# Mutating a nanobody against a liverwort globin

The starting design is a 123-residue nanobody that sits against helices and a connecting loop of a globin domain-containing protein from Marchantiales. All structures and binding outcomes here are computed, not measured.

Target: MAASTFTKEQSQLVIESWQMVKKDSATHSVTFFAKIFEIAPGAKALFSFLKDSDIPFDKNPKLKAHALTVFRLTGDSACMLGEKGAIDALHPKLKELGKKHVGYGVIAAHFDVVKAALLSTIESLLPEDWPAEKKVATCGAWSQAYDELAGVMINEMQAIRDAEKAPAAEEAPEAPAAESKALP

Starting nanobody: ELQLVESGGGLVQAGGSLTVSCAASGFTVSDFNMGWSRQAPGKERELVAAINVFGSTKYADTVKGRFTISRDNAKNTLYLQMNSLKPEDTAMYYCAALFFRRGFGSGLDDAYWGQGTQVTVSG

Structure prediction before any mutation:
Amino acid sequence: MAASTFTKEQSQLVIESWQMVKKDSATHSVTFFAKIFEIAPGAKALFSFLKDSDIPFDKNPKLKAHALTVFRLTGDSACMLGEKGAIDALHPKLKELGKKHVGYGVIAAHFDVVKAALLSTIESLLPEDWPAEKKVATCGAWSQAYDELAGVMINEMQAIRDAEKAPAAEEAPEAPAAESKALP
Amino acid sequence: ELQLVESGGGLVQAGGSLTVSCAASGFTVSDFNMGWSRQAPGKERELVAAINVFGSTKYADTVKGRFTISRDNAKNTLYLQMNSLKPEDTAMYYCAALFFRRGFGSGLDDAYWGQGTQVTVSG
Repeated sequence: MAASTFTKEQSQLVIESWQMVKKDSATHSVTFFAKIFEIAPGAKALFSFLKDSDIPFDKNPKLKAHALTVFRLTGDSACMLGEKGAIDALHPKLKELGKKHVGYGVIAAHFDVVKAALLSTIESLLPEDWPAEKKVATCGAWSQAYDELAGVMINEMQAIRDAEKAPAAEEAPEAPAAESKALP
Repeated sequence: ELQLVESGGGLVQAGGSLTVSCAASGFTVSDFNMGWSRQAPGKERELVAAINVFGSTKYADTVKGRFTISRDNAKNTLYLQMNSLKPEDTAMYYCAALFFRRGFGSGLDDAYWGQGTQVTVSG
């Protein structure tokens, strides 16, 4: 069971760091999306509200609202993983999100971009005076939390594609539609 | 339980090649910006090469074209291939998980370091 490998120590690190980050989650959620677009510039094209806008994405009100929603959902869900039964309670929502991502054409590789952006965002916000060992452990805990949440979504996406019996042509689009409504 | 253990250092003749490696335990190298720094006696530690989570790399100007950073995620190991070695490459080489506050390749003092492996280039 995925939840059995997430330790109490990892949960405490995620909770501690999230409490610091969420104090200005509006700003940090935009940073998070900026990192997604840095890693995968083509991802902007997957957001209709960015295609037709002349304003920078980090000033776009629809991007900002979406980013905040996704960022808060991700962080709050990660903090829940340390609680008994939490992954089971999150399963229906995560499966629903996975189903929606099949409809958007998202594949497992897109979650790697989002994960990298999330970890980079958290890393940049950890206090400079934390011991380096604590920073490594904190980022490791976020990595495991994300994998558990995304894993439920990815497994549901794979089950749906298998049931459709679609040809096994896997494409790695240049730009994942990272998480317009989909984070763990 | 977190560890970075460098190996593969040694004495090599100028113009020669050497690969140093760094085995990580307690964390996954593909989750981090990773890199190699070096420190010669009496000098400050210098970032030599870095690789981000997507495999993009950066190099110090003094080694560009001669050194190659890479990683093997299945072995959880980071490598530095050093070619065309010069006496001025002589240093202790350190593996690190790197925390870049202003983006990949900016500011370097924030890192989790290994113990280092000595590279000595003679002649």

Numbering is sequential along each chain, not by an antibody scheme. The nanobody's Leu2, Phe27, Phe32, Phe99 and Tyr112 cluster around target Val136, while its Asp31 and Asp110 pair with target lysines. All three binding loops, CDR1 to CDR3, take part. Each variant is made from, and compared with, the best design so far, called the reference.

## Phenylalanine 32 to tryptophan, alanine 97 to methionine, leucine 98 to asparagine

Phe32 in CDR1 rests on target Val136 and Cys139, while Ala97 and Leu98 in CDR3 graze target Val136 and Glu123, respectively. Predicted affinity declines sharply from the reference. No reliable pose emerges. Crowding near Val136 is plausible, but no single mutation can be blamed.

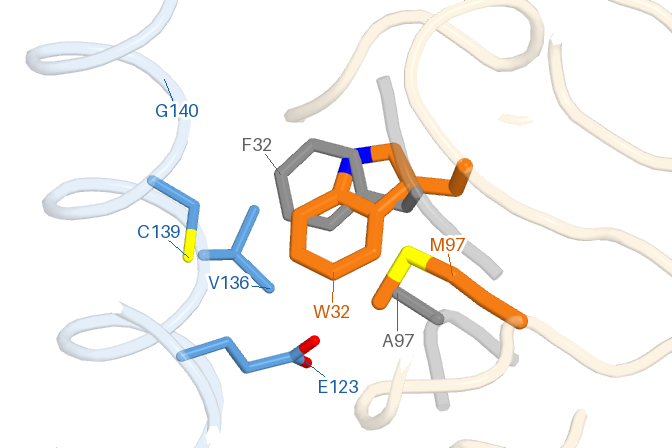
Phenylalanine 32 to tryptophan and alanine 97 to methionine, with old side chains gray, new ones orange, and target Glu123, Val136 and Cys139 blue. Only one of the repeated predictions is pictured each time, with dashes for its possible hydrogen bonds; the discussion ignores those that don't recur across predictions.

## Arginine 101 to leucine

Arg101 in CDR3 hydrogen-bonds to the backbone of target Ser124 and Leu126 and touches Glu128. The resulting nanobody is predicted to bind far more loosely than the reference. It has no dependable placement, suggesting that leucine suits this polar site poorly.

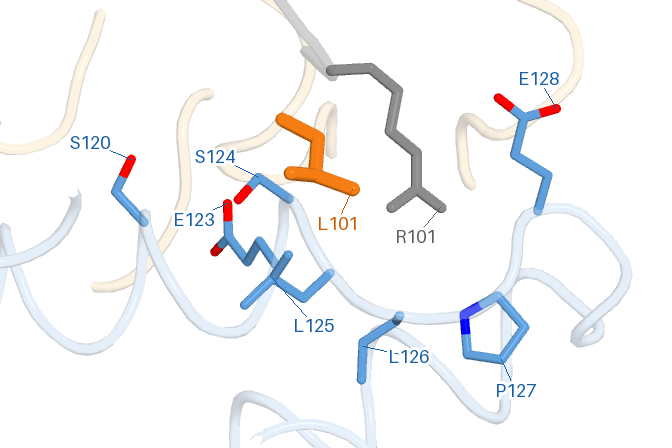
Arginine 101 to leucine, overlaid on the earlier pose, near target Ser124, Leu126 and Glu128.

## Phenylalanine 27 to isoleucine, phenylalanine 32 to arginine, tyrosine 112 to tryptophan

All three original rings touch target Val136. Against the reference, this variant ranks far lower for predicted binding. Its pose is uncertain. Burying arginine's charge in a nonpolar cluster may be costly, though the other mutations could contribute.

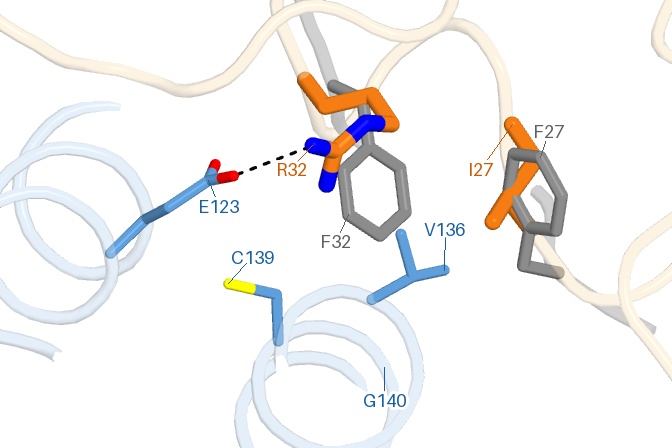
Phenylalanine 32 to arginine and phenylalanine 27 to isoleucine, near target Val136 and Cys139.

## Aspartate 31 to asparagine, phenylalanine 54 to valine, aspartate 110 to glutamate

Asp31 and Asp110 form salt bridges with target Lys115 and Lys135, respectively, and Phe54 in CDR2 covers target Ile39, Asp112, Val113 and Ala116. With these mutations, modelled binding is much looser. No clear pose shows whether the lost charge, lost ring or longer acid matters most.

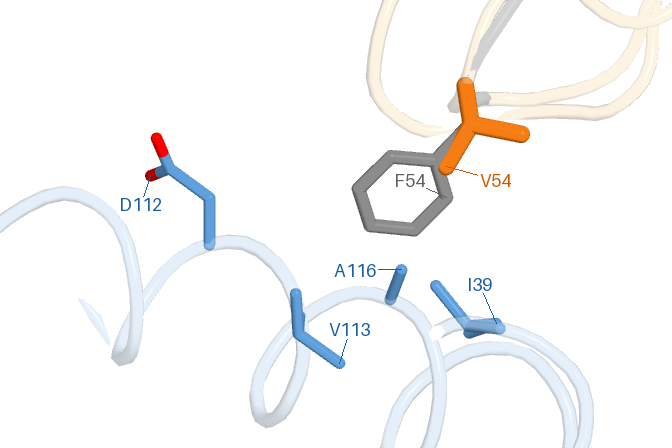
Phenylalanine 54 to valine, overlaid on the earlier pose, near target Ile39 and Ala116.

## Arginine 101 to lysine

Arg101 reaches the target backbone at Ser124 and Leu126 and lies near the like charge of target Lys135. By the model's reckoning, the variant binds about as well as the reference, which stays unchanged. Lysine makes no lasting contact, while the nanobody's Phe99 gains one with target Ala132. Arginine's hydrogen bonds therefore seem dispensable, and a long, positive side chain may suffice.

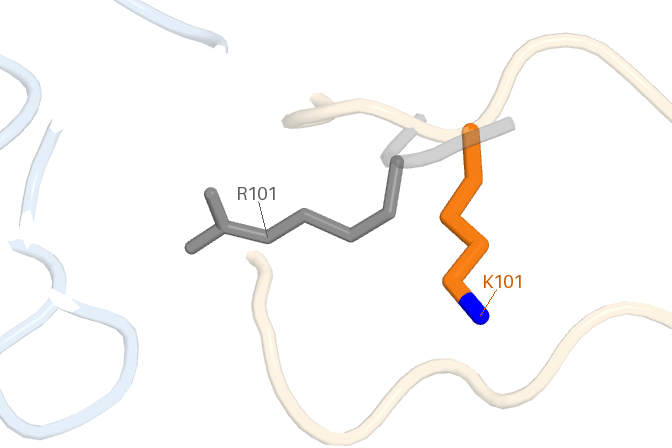
Arginine 101 to lysine, with the old binder overlaid on the new pose and no target residue close enough to draw.

## Aspartate 31 to serine

Asp31 in CDR1 pairs with target Lys115, touches Leu119 and hydrogen-bonds to Ser143. Serine is expected to weaken the complex greatly. No convincing pose remains, perhaps because a short, neutral side chain cannot replace the salt bridge.

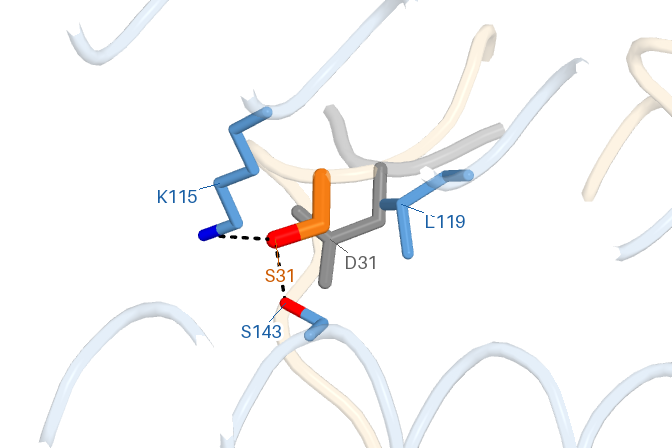
Aspartate 31 to serine, near target Lys115, Leu119 and Ser143.

## Alanine 111 to tryptophan

Ala111 in CDR3 only brushes target Ala132. Computed affinity falls far below the reference. The pose is unresolved, and so slight a contact does not explain the loss. The bulky ring may disturb the loop.

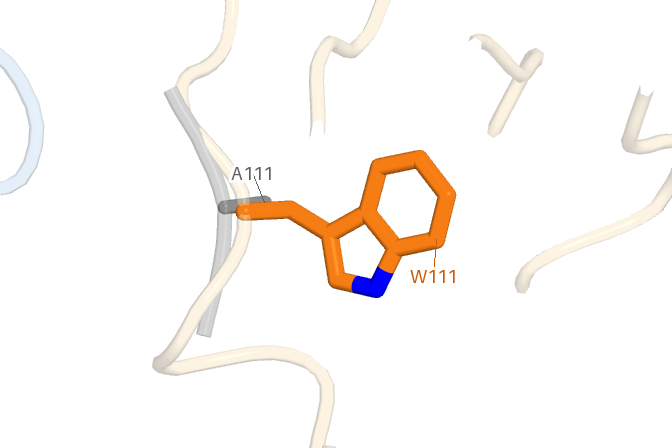
Alanine 111 to tryptophan, overlaid on the earlier pose, with no target residue close enough to draw.

## Valine 53 to isoleucine, leucine 108 to proline, aspartate 110 to asparagine

Val53 in CDR2 touches target Ala116. In CDR3, Leu108 has no lasting contact and Asp110 pairs with target Lys135. The resulting nanobody is predicted to bind far more tightly and becomes the reference, carrying all three mutations forward.

Ile53 reaches target Leu119 and Ser120 as well as Ala116. Asn110 trades the salt bridge for a hydrogen bond to the backbone of target Trp130 and contact with Ala132. Pro108 stays off the target but may stiffen the loop. The nanobody's Arg101 is no longer near target Lys135, although its Asp109 nears the like charge of target Glu128. Better packing and loop shape could both help, but no mutation is isolated.

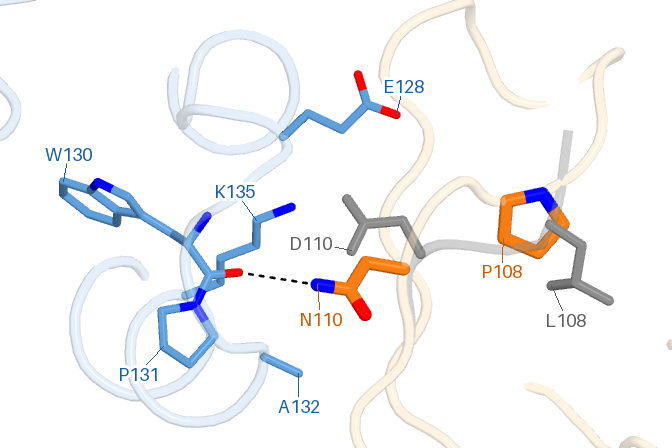
Aspartate 110 to asparagine and leucine 108 to proline, with target Trp130, Ala132 and Lys135.

## Phenylalanine 54 to tryptophan

Phe54 now lies against target Ile39, Ala116 and Ser120. Compared with the reference, the variant ranks higher for predicted binding, and tryptophan is kept. In this model Trp54 retains only the Ile39 contact, so the contacts do not explain the gain. Its broader ring may cover that nonpolar residue better.

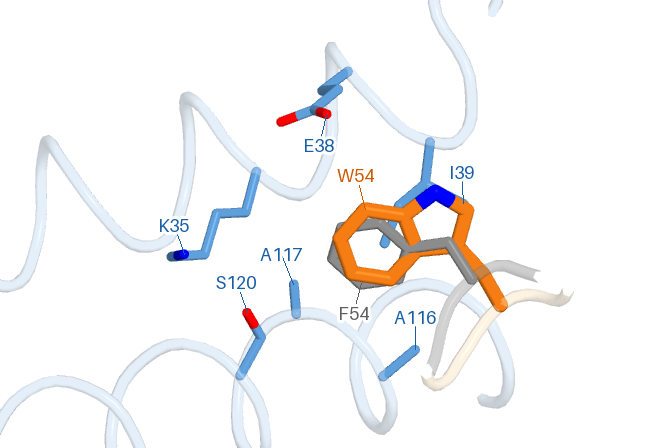
Phenylalanine 54 to tryptophan, near target Ile39, Ala116 and Ser120.

## Arginine 101 to phenylalanine

Arg101 hydrogen-bonds to the backbone of target Leu126 and touches Glu128. With phenylalanine, modelled binding is far looser. No trustworthy pose is found. As with leucine, a hydrophobic group seems ill suited to this acidic neighborhood.

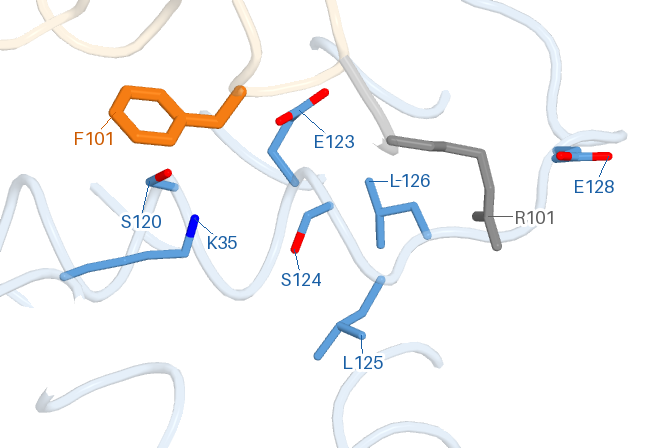
Arginine 101 to phenylalanine, overlaid on the earlier pose, near target Glu123, Leu126 and Glu128.

## Asparagine 110 to aspartate, tyrosine 112 to phenylalanine

Asn110 touches target Ala132, and Tyr112 lies across target Ala132, Glu133 and Val136. The model rates this variant a stronger binder, and it becomes the reference. Asp110 regains the salt bridge to target Lys135, while Phe112 keeps tyrosine's contacts without the hydroxyl. Either mutation, or both, could account for the gain.

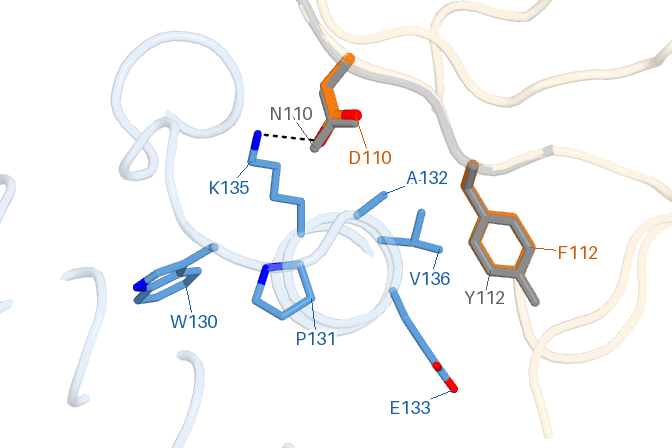
Tyrosine 112 to phenylalanine and asparagine 110 to aspartate, near target Ala132, Lys135 and Val136.

## Asparagine 33 to lysine, arginine 101 to serine, alanine 111 to valine

Asn33 in CDR1 and Ala111 skim target Glu123 and Ala132, respectively, while Arg101 now also forms a salt bridge with target Glu128. These mutations are expected to weaken the complex severely. The pose is unreliable. Losing the charge at 101 fits earlier results, but the other mutations may share the blame.

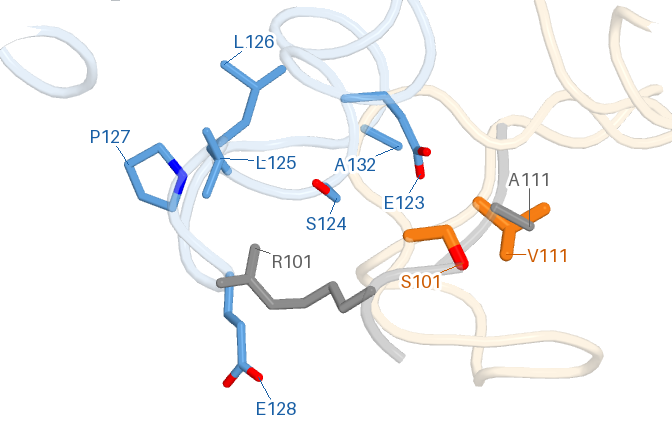
Arginine 101 to serine and alanine 111 to valine, overlaid on the earlier pose, near target Glu128 and Ala132.

## Aspartate 31 to serine, phenylalanine 32 to arginine, aspartate 110 to asparagine

The aspartates pair with target Lys115 and Lys135, and Phe32 meets target Val136 and Cys139. Predicted affinity drops steeply from the reference, and no firm pose emerges. Ser31 was damaging alone in the starting design and may be sufficient cause here.

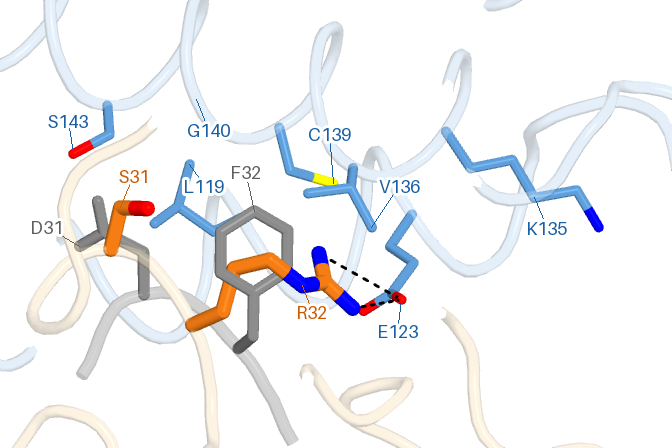
Phenylalanine 32 to arginine and aspartate 31 to serine, near target Val136, Cys139 and Ser143.

## Aspartate 31 to valine

Asp31 engages target Lys115, Leu119 and Ser143. The resulting nanobody is computed to bind much more loosely than the reference. Valine still touches Leu119 and Ser143 but forms neither the salt bridge nor the hydrogen bond. The nanobody's Ile53 also loses target Leu119 and Ser120, and its Trp54 loses a contact with target Ala116 present in the reference. Together with the serine result, this suggests that aspartate anchors this side of the interface.

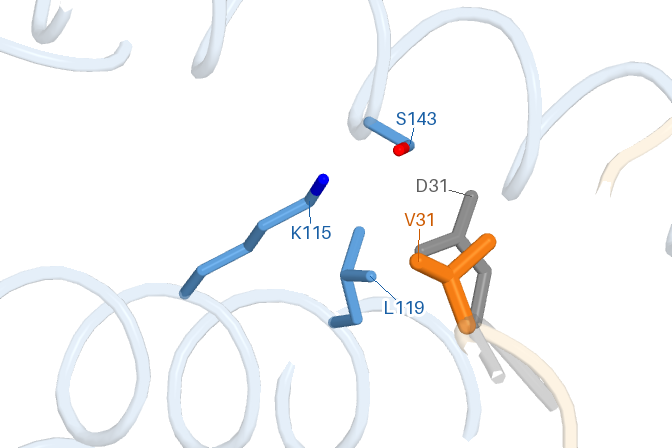
Aspartate 31 to valine, near target Lys115, Leu119 and Ser143.

## Phenylalanine 112 to threonine

Phe112 covers target Ala132, Glu133 and Val136. Set against the reference, the variant ranks far lower for predicted binding. It has no settled pose. Threonine is probably too small to cover a surface that tyrosine and phenylalanine both span.

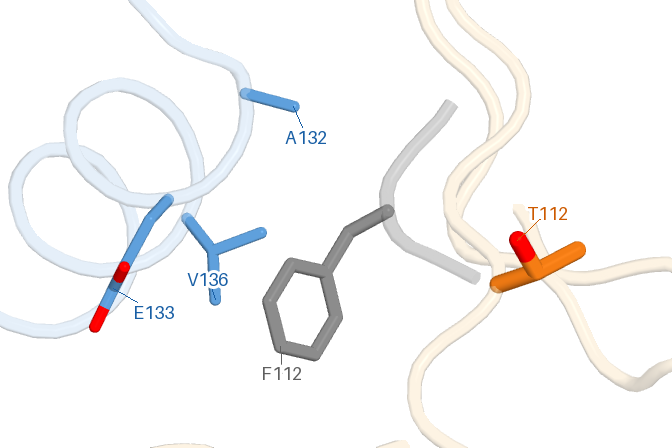
Phenylalanine 112 to threonine, overlaid on the earlier pose, near target Ala132, Glu133 and Val136.

## The final design and what the target favors

The best design carries valine 53 to isoleucine, phenylalanine 54 to tryptophan, leucine 108 to proline and tyrosine 112 to phenylalanine. It ranks far above the start for predicted binding, and its interface is modelled with confidence.

Final nanobody: ELQLVESGGGLVQAGGSLTVSCAASGFTVSDFNMGWSRQAPGKERELVAAINIWGSTKYADTVKGRFTISRDNAKNTLYLQMNSLKPEDTAMYYCAALFFRRGFGSGPDDAFWGQGTQVTVSG

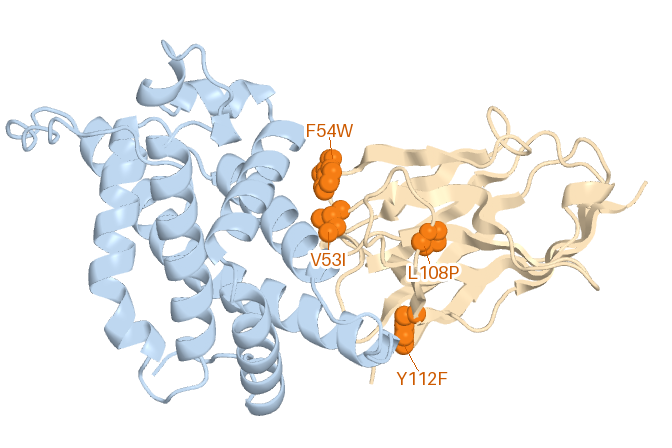
The final complex, with the target pale blue, the nanobody pale orange and side chains that differ from the start as orange spheres.

The predictions favor a nonpolar cluster around target Val136, built from the nanobody's Leu2, Phe27, Phe32, Phe99 and Phe112. They also favor large hydrophobic side chains at nanobody positions 53 and 54, facing target Ile39, Ala116 and Leu119. Of the retained mutations, only tryptophan 54 shows its benefit alone; isoleucine 53, proline 108 and phenylalanine 112 arrive in combinations.

Complementary charges complete the modelled interface: Asp31 against target Lys115, Asp110 against target Lys135, and Arg101 near target Glu128. Position 110 can also accommodate asparagine, and lysine serves about as well at 101 in the starting design.

The predictions argue against serine or valine at 31, hydrophobic residues at 101, tryptophan at 111 and a small side chain such as threonine at 112. Every variant replacing Phe32 also fares badly, although each carries other mutations.